User: The target is the plasmid stabilization protein ParE from Sphingomonadales: MPEGYASELQRRCVIHLVLRPRARRDLANIWLYTADRWGTDHADAYVASINAEMDRILAFPQSGSRVVGLPDDYRKIRSGSHRAIYRWTDAELIVVRVVHAREDVAEDWATE

The starting binder is a nanobody, numbered sequentially: QVQLQESGGGLVQAGGSLRLSCTYSGQTSSILKVGWFRQAPGKERETVATINLFIGLTQYADAVKGRFTISRDNAKDTVYLEMNSLKPEDTAVYYCASLLSSDRRAEYDNWGQGTQVTVSS

Predicted structure:
């Protein structure tokens, strides 16, 4: 794999990460819960790992798994004990929810 | 590398207001949190307020709750500290610092040079 791909990477169309209000609240609650149990440093690191996972999939939004019961442009991806539910457009990766990994997100994808 | 620059400090009378700015540059997409800190002469540096740039969560020291507001302008790569109802006890050098999303120890490792805030009685 050549390491000289910097010029091609600079020209790639980059979509950006957007959190819906509910996803922002989900993450804030995860942070608060984690901070209460293990301290603020641990909560910061945990939320950073979720951010890093979302940043990694910006180049390949289709890499997540399909979500049963939602349209085909919705995906899920796991980070730690949580799953992010997202969809994307040509310009944005839109995080709809961040839920505990054993929770099932039903059909509220159309509401904000 | 991330670089931070504070501005907006100065001399103000008790009860007055100031807005500090922290402009960041470099690899700014890697910043998870920005914090405002202060250090008065002869005292340890203390956290004033923080904002998580990923989720928008803000935190405040008890001494400044209700008087100070931290906010951001992503278009300008700037975090603000609006300081209202200032007291002489708020006199300090104010620093901004960033916490990177890749920092597994959750340490603020990029610091500005500081800006002096002096509140006269």
């Amino acid at each position: 794999m050549p390491e000289g791909y910097a010029s091609e990477l600079q020209r790639r169309c980059v979509i950006h990460l957007v959190l819906r209000p509910r996803a922002r609240r989900d993450l804030a609650n995860i942070w608060l819960y984690t901070a209460d149990r293990w301290g603020t440093d641990h909560a910061d690191a945990y939320v950073a790992s979720i951010n890093a996972e979302m940043d990694r999939i910006l180049a390949f939004p289709q890499s997540g798994s399909r979500v049963v019961g939602l349209p085909d442009d919705y995906r899920k991806i796991r980070s730690g004990s949580h799953r992010a539910i997202y969809r994307w457009t040509d310009a944005e990766l839109i995080v709809v929810r961040v839920v505990h990994a054993r929770e099932d997100v039903a059909e509220d994808w159309a509401t904000e | 590398q991330v670089q931070l620059q504070e501005s907006g400090g100065g001399l103000v009378q008790a009860g007055g207001s100031l807005r500090l700015s922290c402009t960041y540059s470099g690899q700014t997409s890697s910043i998870l949190k920005v914090g405002w800190f202060r250090q008065a002469p002869g005292k340890e540096r203390e956290t004033v307020a923080t904002i998580n740039l990923f989720i928008g969560l803000t935190q405040y020291a008890d001494a400044v709750k209700g008087r100070f507001t931290i906010s951001r302008d992503n278009a300008k790569d700037t975090v603000y500290l609006e300081m209202n109802s200032l007291k002489p006890e708020d006199t300090a050098v104010y620093y901004c610092a960033s916490l990177l999303s890749s920092d597994r120890r959750a340490e603020y490792d990029n610091w500005g040079q500081g800006t002096q805030v002096t509140v006269s009685s």

Where do they meet?

Expert: The nanobody's three CDR loops cover a helical surface running from the target's Arg24 to Asp55, along with its strand residues Leu17 and Leu19. All structures and binding effects here are computed, so however plausible, they remain predictions. Each step mutates the parent, the best binder so far.

User: In CDR1, Leu32 touches the target's Ala48. Where does L32F land relative to the parent?

Expert: Far above it in predicted binding, so it becomes the parent. Phe32 lies against the target's Asp44, Val47, Ala48 and Asn51, and the binder's Ala106 gains contact with target Ala45. The broad ring probably covers helix surface that leucine leaves exposed.

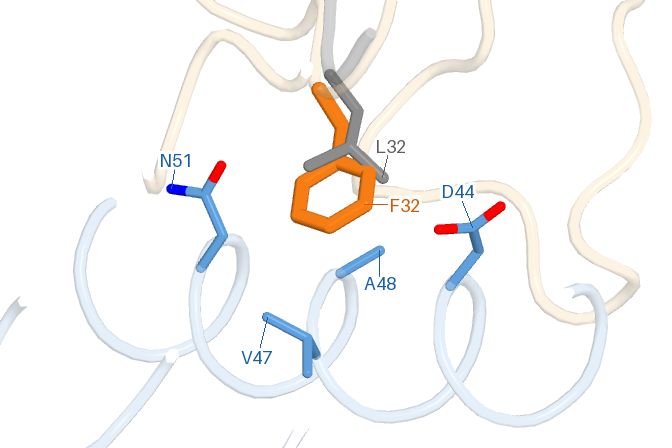
L32F beside target Asp44, Val47, Ala48 and Asn51, with the old side chain gray, the new one orange and the target's residues blue. Here and below, any dashes link polar atoms that lie close in one sampled model; some don't hold up in repeat predictions, and the text doesn't count them.

User: Thr58 has no lasting target contact, while Ala106 in CDR3 touches the target's Asp41 and Ala45. Does T58P+A106G outperform the parent?

Expert: No, it is predicted to underperform. Neither new residue holds a contact. Losing alanine's methyl group or constraining CDR2 with proline could be responsible.

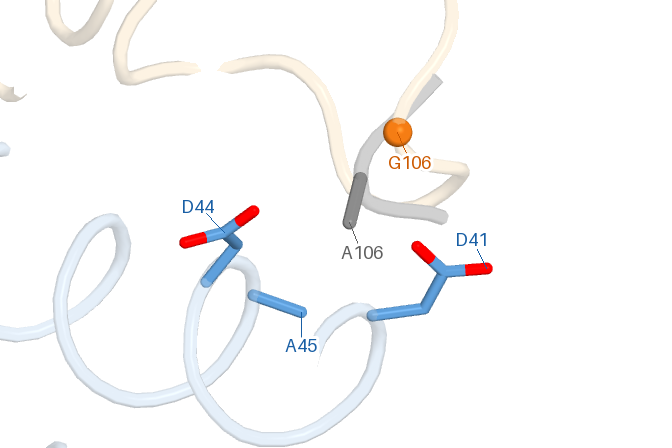
A106G near target Asp41, Asp44 and Ala45.

User: Phe32 spans the target's Asp44, Val47, Ala48 and Asn51. What would you expect from F32I?

Expert: Expect much weaker binding. Ile32 reaches only Ala48 and Asn51 on the target, suggesting that a hydrophobic side chain also needs a ring's breadth here.

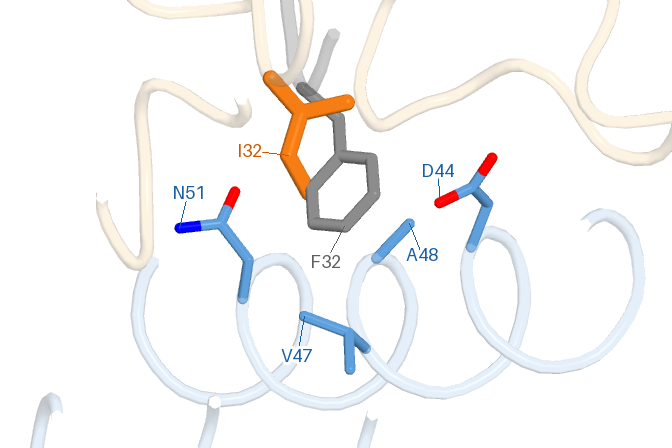
F32I beside target Asp44, Val47, Ala48 and Asn51.

User: Asn52 in CDR2 makes no persistent contact, and Ser101 in CDR3 touches the target's Asn51. Does N52I+S101R hurt binding?

Expert: No, it is predicted to help, and both mutations carry forward. Ile52 meets the target's Trp31, while Arg101 lies along its Asn51, Ala52 and Asp55, forming a salt bridge with Asp55. Phe32 loses target Asn51, and Ala106 loses target Ala45. Hydrophobic packing and charge pairing may both contribute.

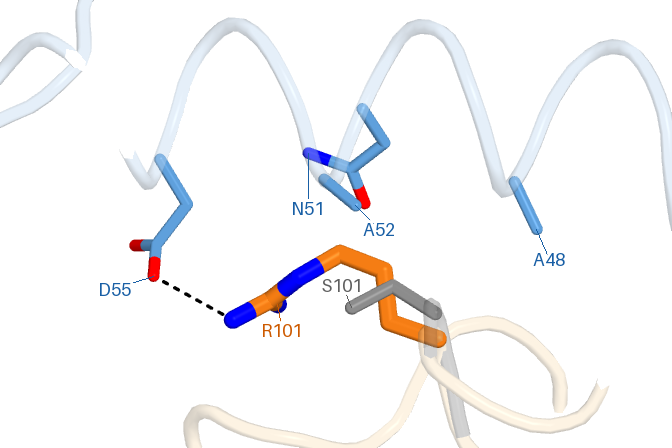
S101R near target Ala48, Asn51, Ala52 and Asp55.

User: Phe32 rests on the target's Asp44, Val47 and Ala48, Gln59 on its Trp31, and Arg101 pairs with its Asp55. Any penalty from F32H+Q59W+R101Y?

Expert: Yes, a large predicted penalty, with no reliable placement of the binder. A more polar ring, added bulk and a lost charge are all possible causes.

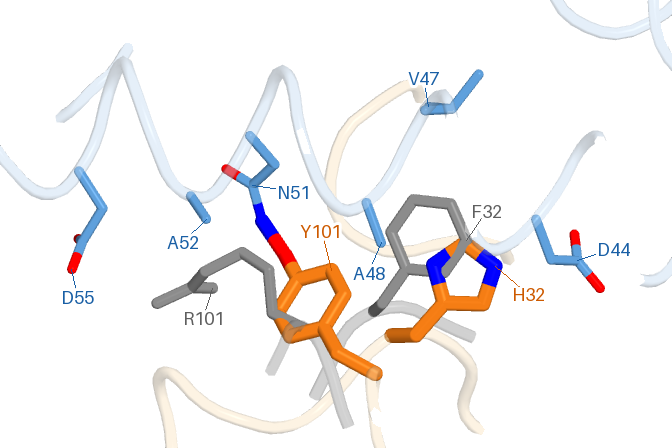
R101Y and F32H near target Asp44, Val47, Ala48, Asn51, Ala52 and Asp55.

User: Ile52 touches the target's Trp31, and Arg101 bridges to its Asp55. Does I52M+R101S strengthen binding?

Expert: No, predicted binding gets much weaker. Met52 keeps Trp31, and Ser101 touches target Asn51 and Ala52 without the salt bridge. Phe32 regains target Asn51, but Phe54, Leu57 and Leu99 lose the target's Val47, Ala28 and Asp44, respectively. Such scattered changes suggest that the binder shifts.

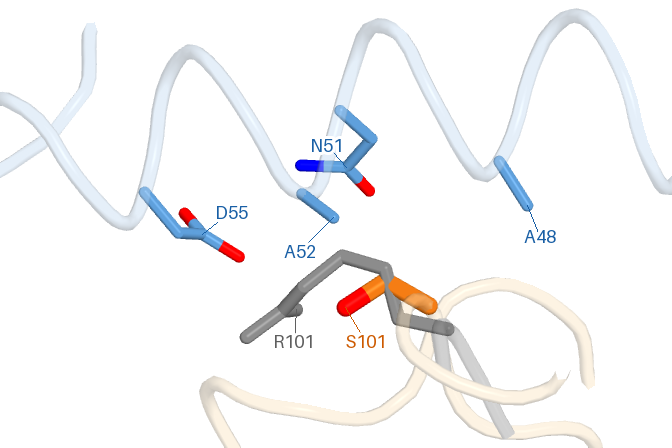
R101S near target Ala48, Asn51, Ala52 and Asp55.

User: With Ile52 against the target's Trp31, where does I52F land?

Expert: Far below the parent in the predictions, with no dependable bound arrangement. A rigid ring may be too bulky for the space beside Trp31.

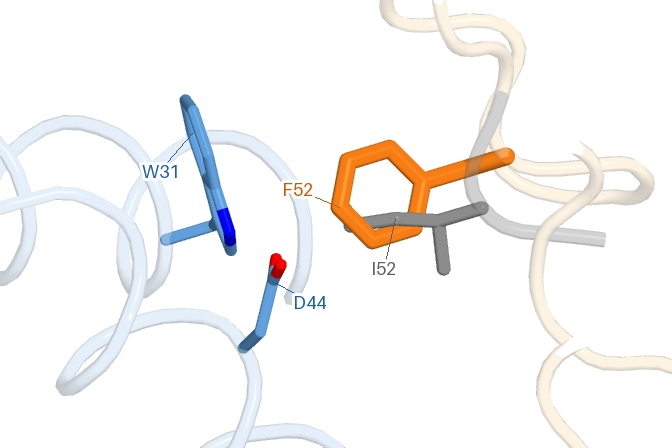
I52F near target Trp31 and Asp44.

User: Phe32 covers the target's Asp44, Val47 and Ala48, and Arg101 reaches its Asp55. Does F32Y+R101S outperform the parent?

Expert: No, they are predicted to perform alike, and the parent stays. Tyr32 keeps those contacts, adds target Asn51 and hydrogen-bonds to Asp44. Ser101 touches only target Ala52. The hydrogen bond may offset the lost salt bridge, or that bridge may matter little, which would point to methionine in the I52M+R101S loss.

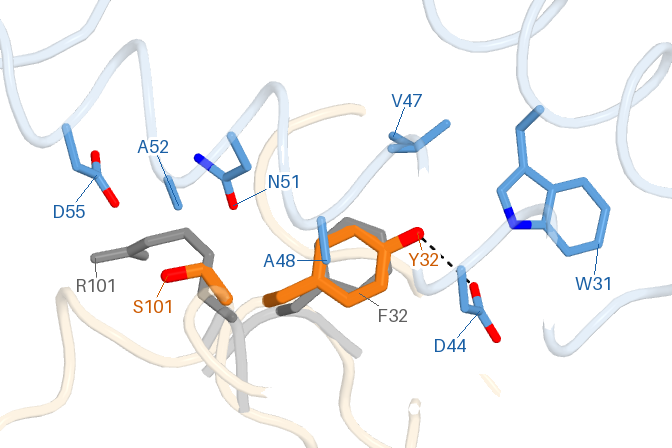
F32Y and R101S near target Trp31, Asp44, Val47, Ala48, Asn51, Ala52 and Asp55.

User: Lys33 forms a salt bridge with the target's Asp44, Phe54 touches its Leu19, Leu27, Val47 and Asn51, and Ala106 touches its Asp41. What would you expect from K33H+F54Y+A106I?

Expert: Expect far weaker binding. The binder finds no convincing position, so the cause is uncertain. Histidine is mostly uncharged, tyrosine brings a hydroxyl toward hydrophobic residues, and isoleucine adds bulk.

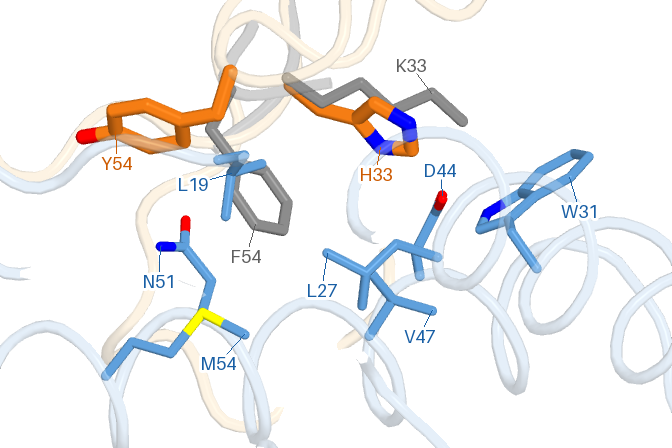
F54Y and K33H, laid onto the parent's pose, near target Leu19, Leu27, Trp31, Asp44, Val47, Asn51 and Met54.

User: Ile52 meets the target's Trp31, and Arg101 its Asn51, Ala52 and Asp55. Does I52F+R101Y hurt binding?

Expert: Yes, it is predicted to hurt badly, leaving the binding geometry unresolved. I52F does that alone, so this says little about tyrosine beyond its failure to compensate.

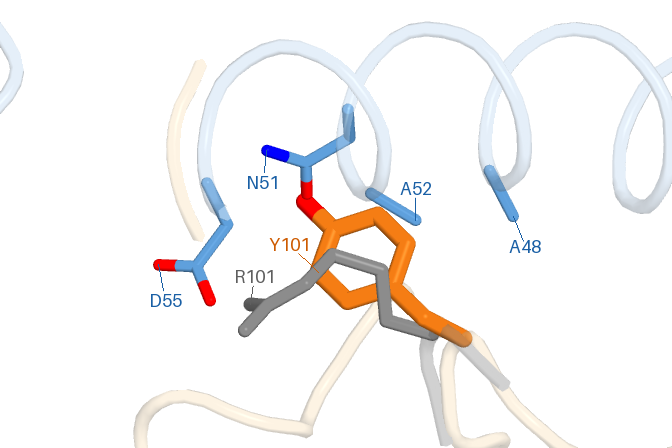
R101Y, laid onto the parent's pose, near target Ala48, Asn51, Ala52 and Asp55.

User: Lys33 packs and pairs with the target's Asp44. Any penalty from K33L?

Expert: Yes, a heavy predicted one, and no trustworthy complex emerges. Leucine cannot balance the aspartate's negative charge, so this lone mutation suggests that the salt bridge anchors the binder.

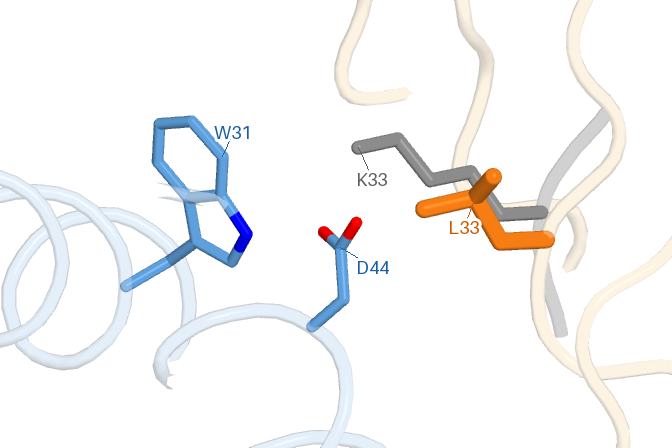
K33L near target Trp31 and Asp44.

User: Phe54 sits against the target's Leu19, Leu27, Val47 and Asn51, Gly56 has no regular contact, and Ala106 touches target Asp41. Does F54W+G56E+A106G strengthen binding?

Expert: Yes, predicted binding strengthens, making this the parent. Trp54 keeps phenylalanine's contacts and adds the target's Leu17, Ile50 and Met54. Glu56 grazes target Arg24, and Gly106 only brushes Asp41. The backbone of the binder's Ile55 gains a hydrogen bond to Arg24, while Arg101 loses target Ala52. Fuller packing of the hydrophobic pocket is a plausible reason, though the three mutations share the credit.

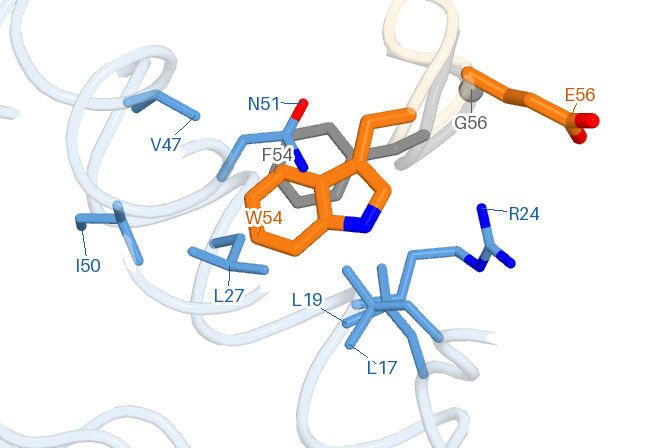
F54W and G56E near target Leu17, Leu19, Arg24, Leu27, Val47, Ile50 and Asn51.

User: Glu56 only skims the target's Arg24. Where does E56Q land?

Expert: On par in predicted binding, so Glu56 stays. Gln56 makes equally faint contact, suggesting that the negative charge contributes little.

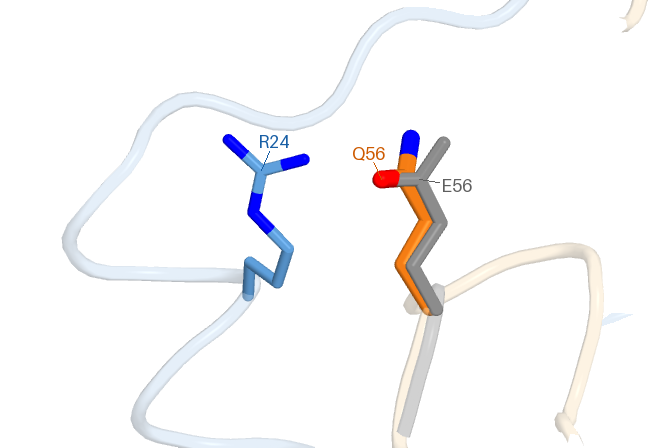
E56Q beside target Arg24.

User: Ile52 touches the target's Trp31, and Trp54 fills the pocket reaching its Leu17, Ile50 and Met54. Does I52F+W54F outperform the parent?

Expert: No, it is predicted to fall far short. Phe52 still meets Trp31, but Phe54 retains only target Leu19. Leu57 picks up target Leu32, and Ile55 loses its hydrogen bond to target Arg24. Phenylalanine at 54 packs more widely in earlier parents, so Phe52 may be displacing the loop.

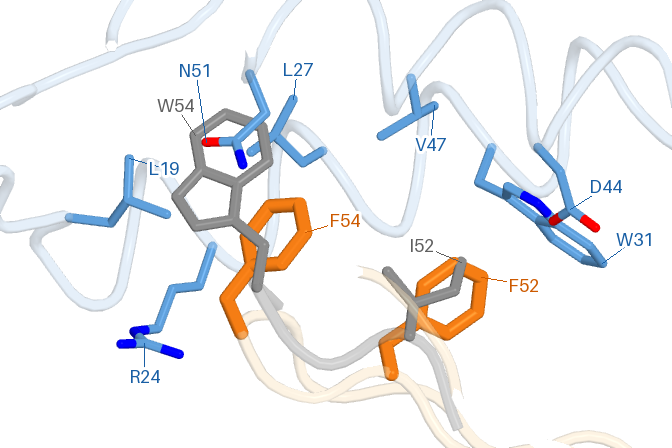
W54F and I52F near target Leu19, Arg24, Leu27, Trp31, Asp44, Val47 and Asn51.

User: Phe32 covers the target's Asp44, Val47 and Ala48, Leu57 its Ala28 and Trp31, and Arg101 its Asn51 and Asp55. What would you expect from F32V+L57Y+R101F?

Expert: Expect much weaker binding. Val32 keeps only Ala48, Tyr57 adds target Leu32, and Phe101 touches target Ala48 and Ala52 with no salt bridge. The shrunken contact at 32 echoes F32I, although the other mutations may also cost something.

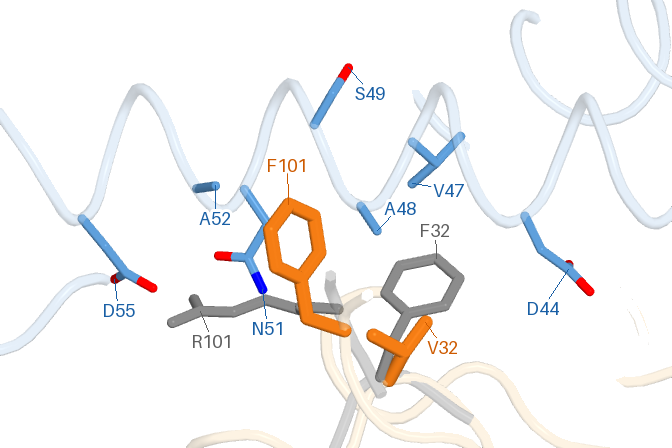
R101F and F32V near target Asp44, Val47, Ala48, Ser49, Asn51, Ala52 and Asp55.

User: Phe32 and Lys33 both meet the target's Asp44, and Leu57 lies against its Ala28 and Trp31. Does F32L+K33P+L57F hurt binding?

Expert: Yes, severely in the predictions, and the binder cannot be placed with any certainty. Losing both the ring at 32 and the charge at 33 is probably enough, leaving Phe57's effect unknown.

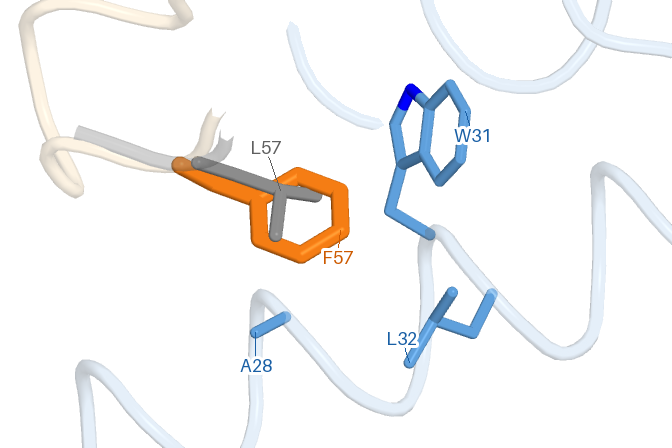
L57F near target Ala28, Trp31 and Leu32.

User: Which design comes out best?

Expert: The one carrying L32F+N52I+F54W+G56E+S101R+A106G, which has a confidently modelled interface and is predicted to bind far better than the starting nanobody: QVQLQESGGGLVQAGGSLRLSCTYSGQTSSIFKVGWFRQAPGKERETVATIILWIELTQYADAVKGRFTISRDNAKDTVYLEMNSLKPEDTAVYYCASLLRSDRRGEYDNWGQGTQVTVSS

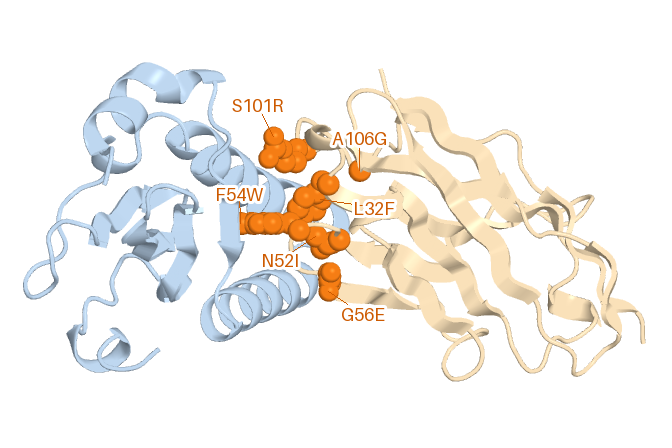
The whole final complex, with the target pale blue, the binder pale orange and the side chains that differ from the start as orange spheres.

User: What does this target want from a binder?

Expert: The predictions favor an aromatic ring at binder position 32, phenylalanine or perhaps tyrosine, over the target's Asp44, Val47 and Ala48, with Lys33 pairing with Asp44. These have the clearest support from single mutations, along with isoleucine over phenylalanine at 52, beside target Trp31.

With support only from combined mutations, they favor Trp54 in the pocket lined by the target's Leu17, Leu19, Leu27, Val47, Ile50 and Met54, and Arg101 near its Asp55, though that salt bridge may be replaceable. The binder's Ile55, Leu57, Gln59 and Leu99 complete the interface, and position 56 accepts glutamate or glutamine.

The changes to avoid, on these predictions, are aliphatic side chains at 32, loss of the positive charge at 33, and phenylalanine or possibly methionine at 52.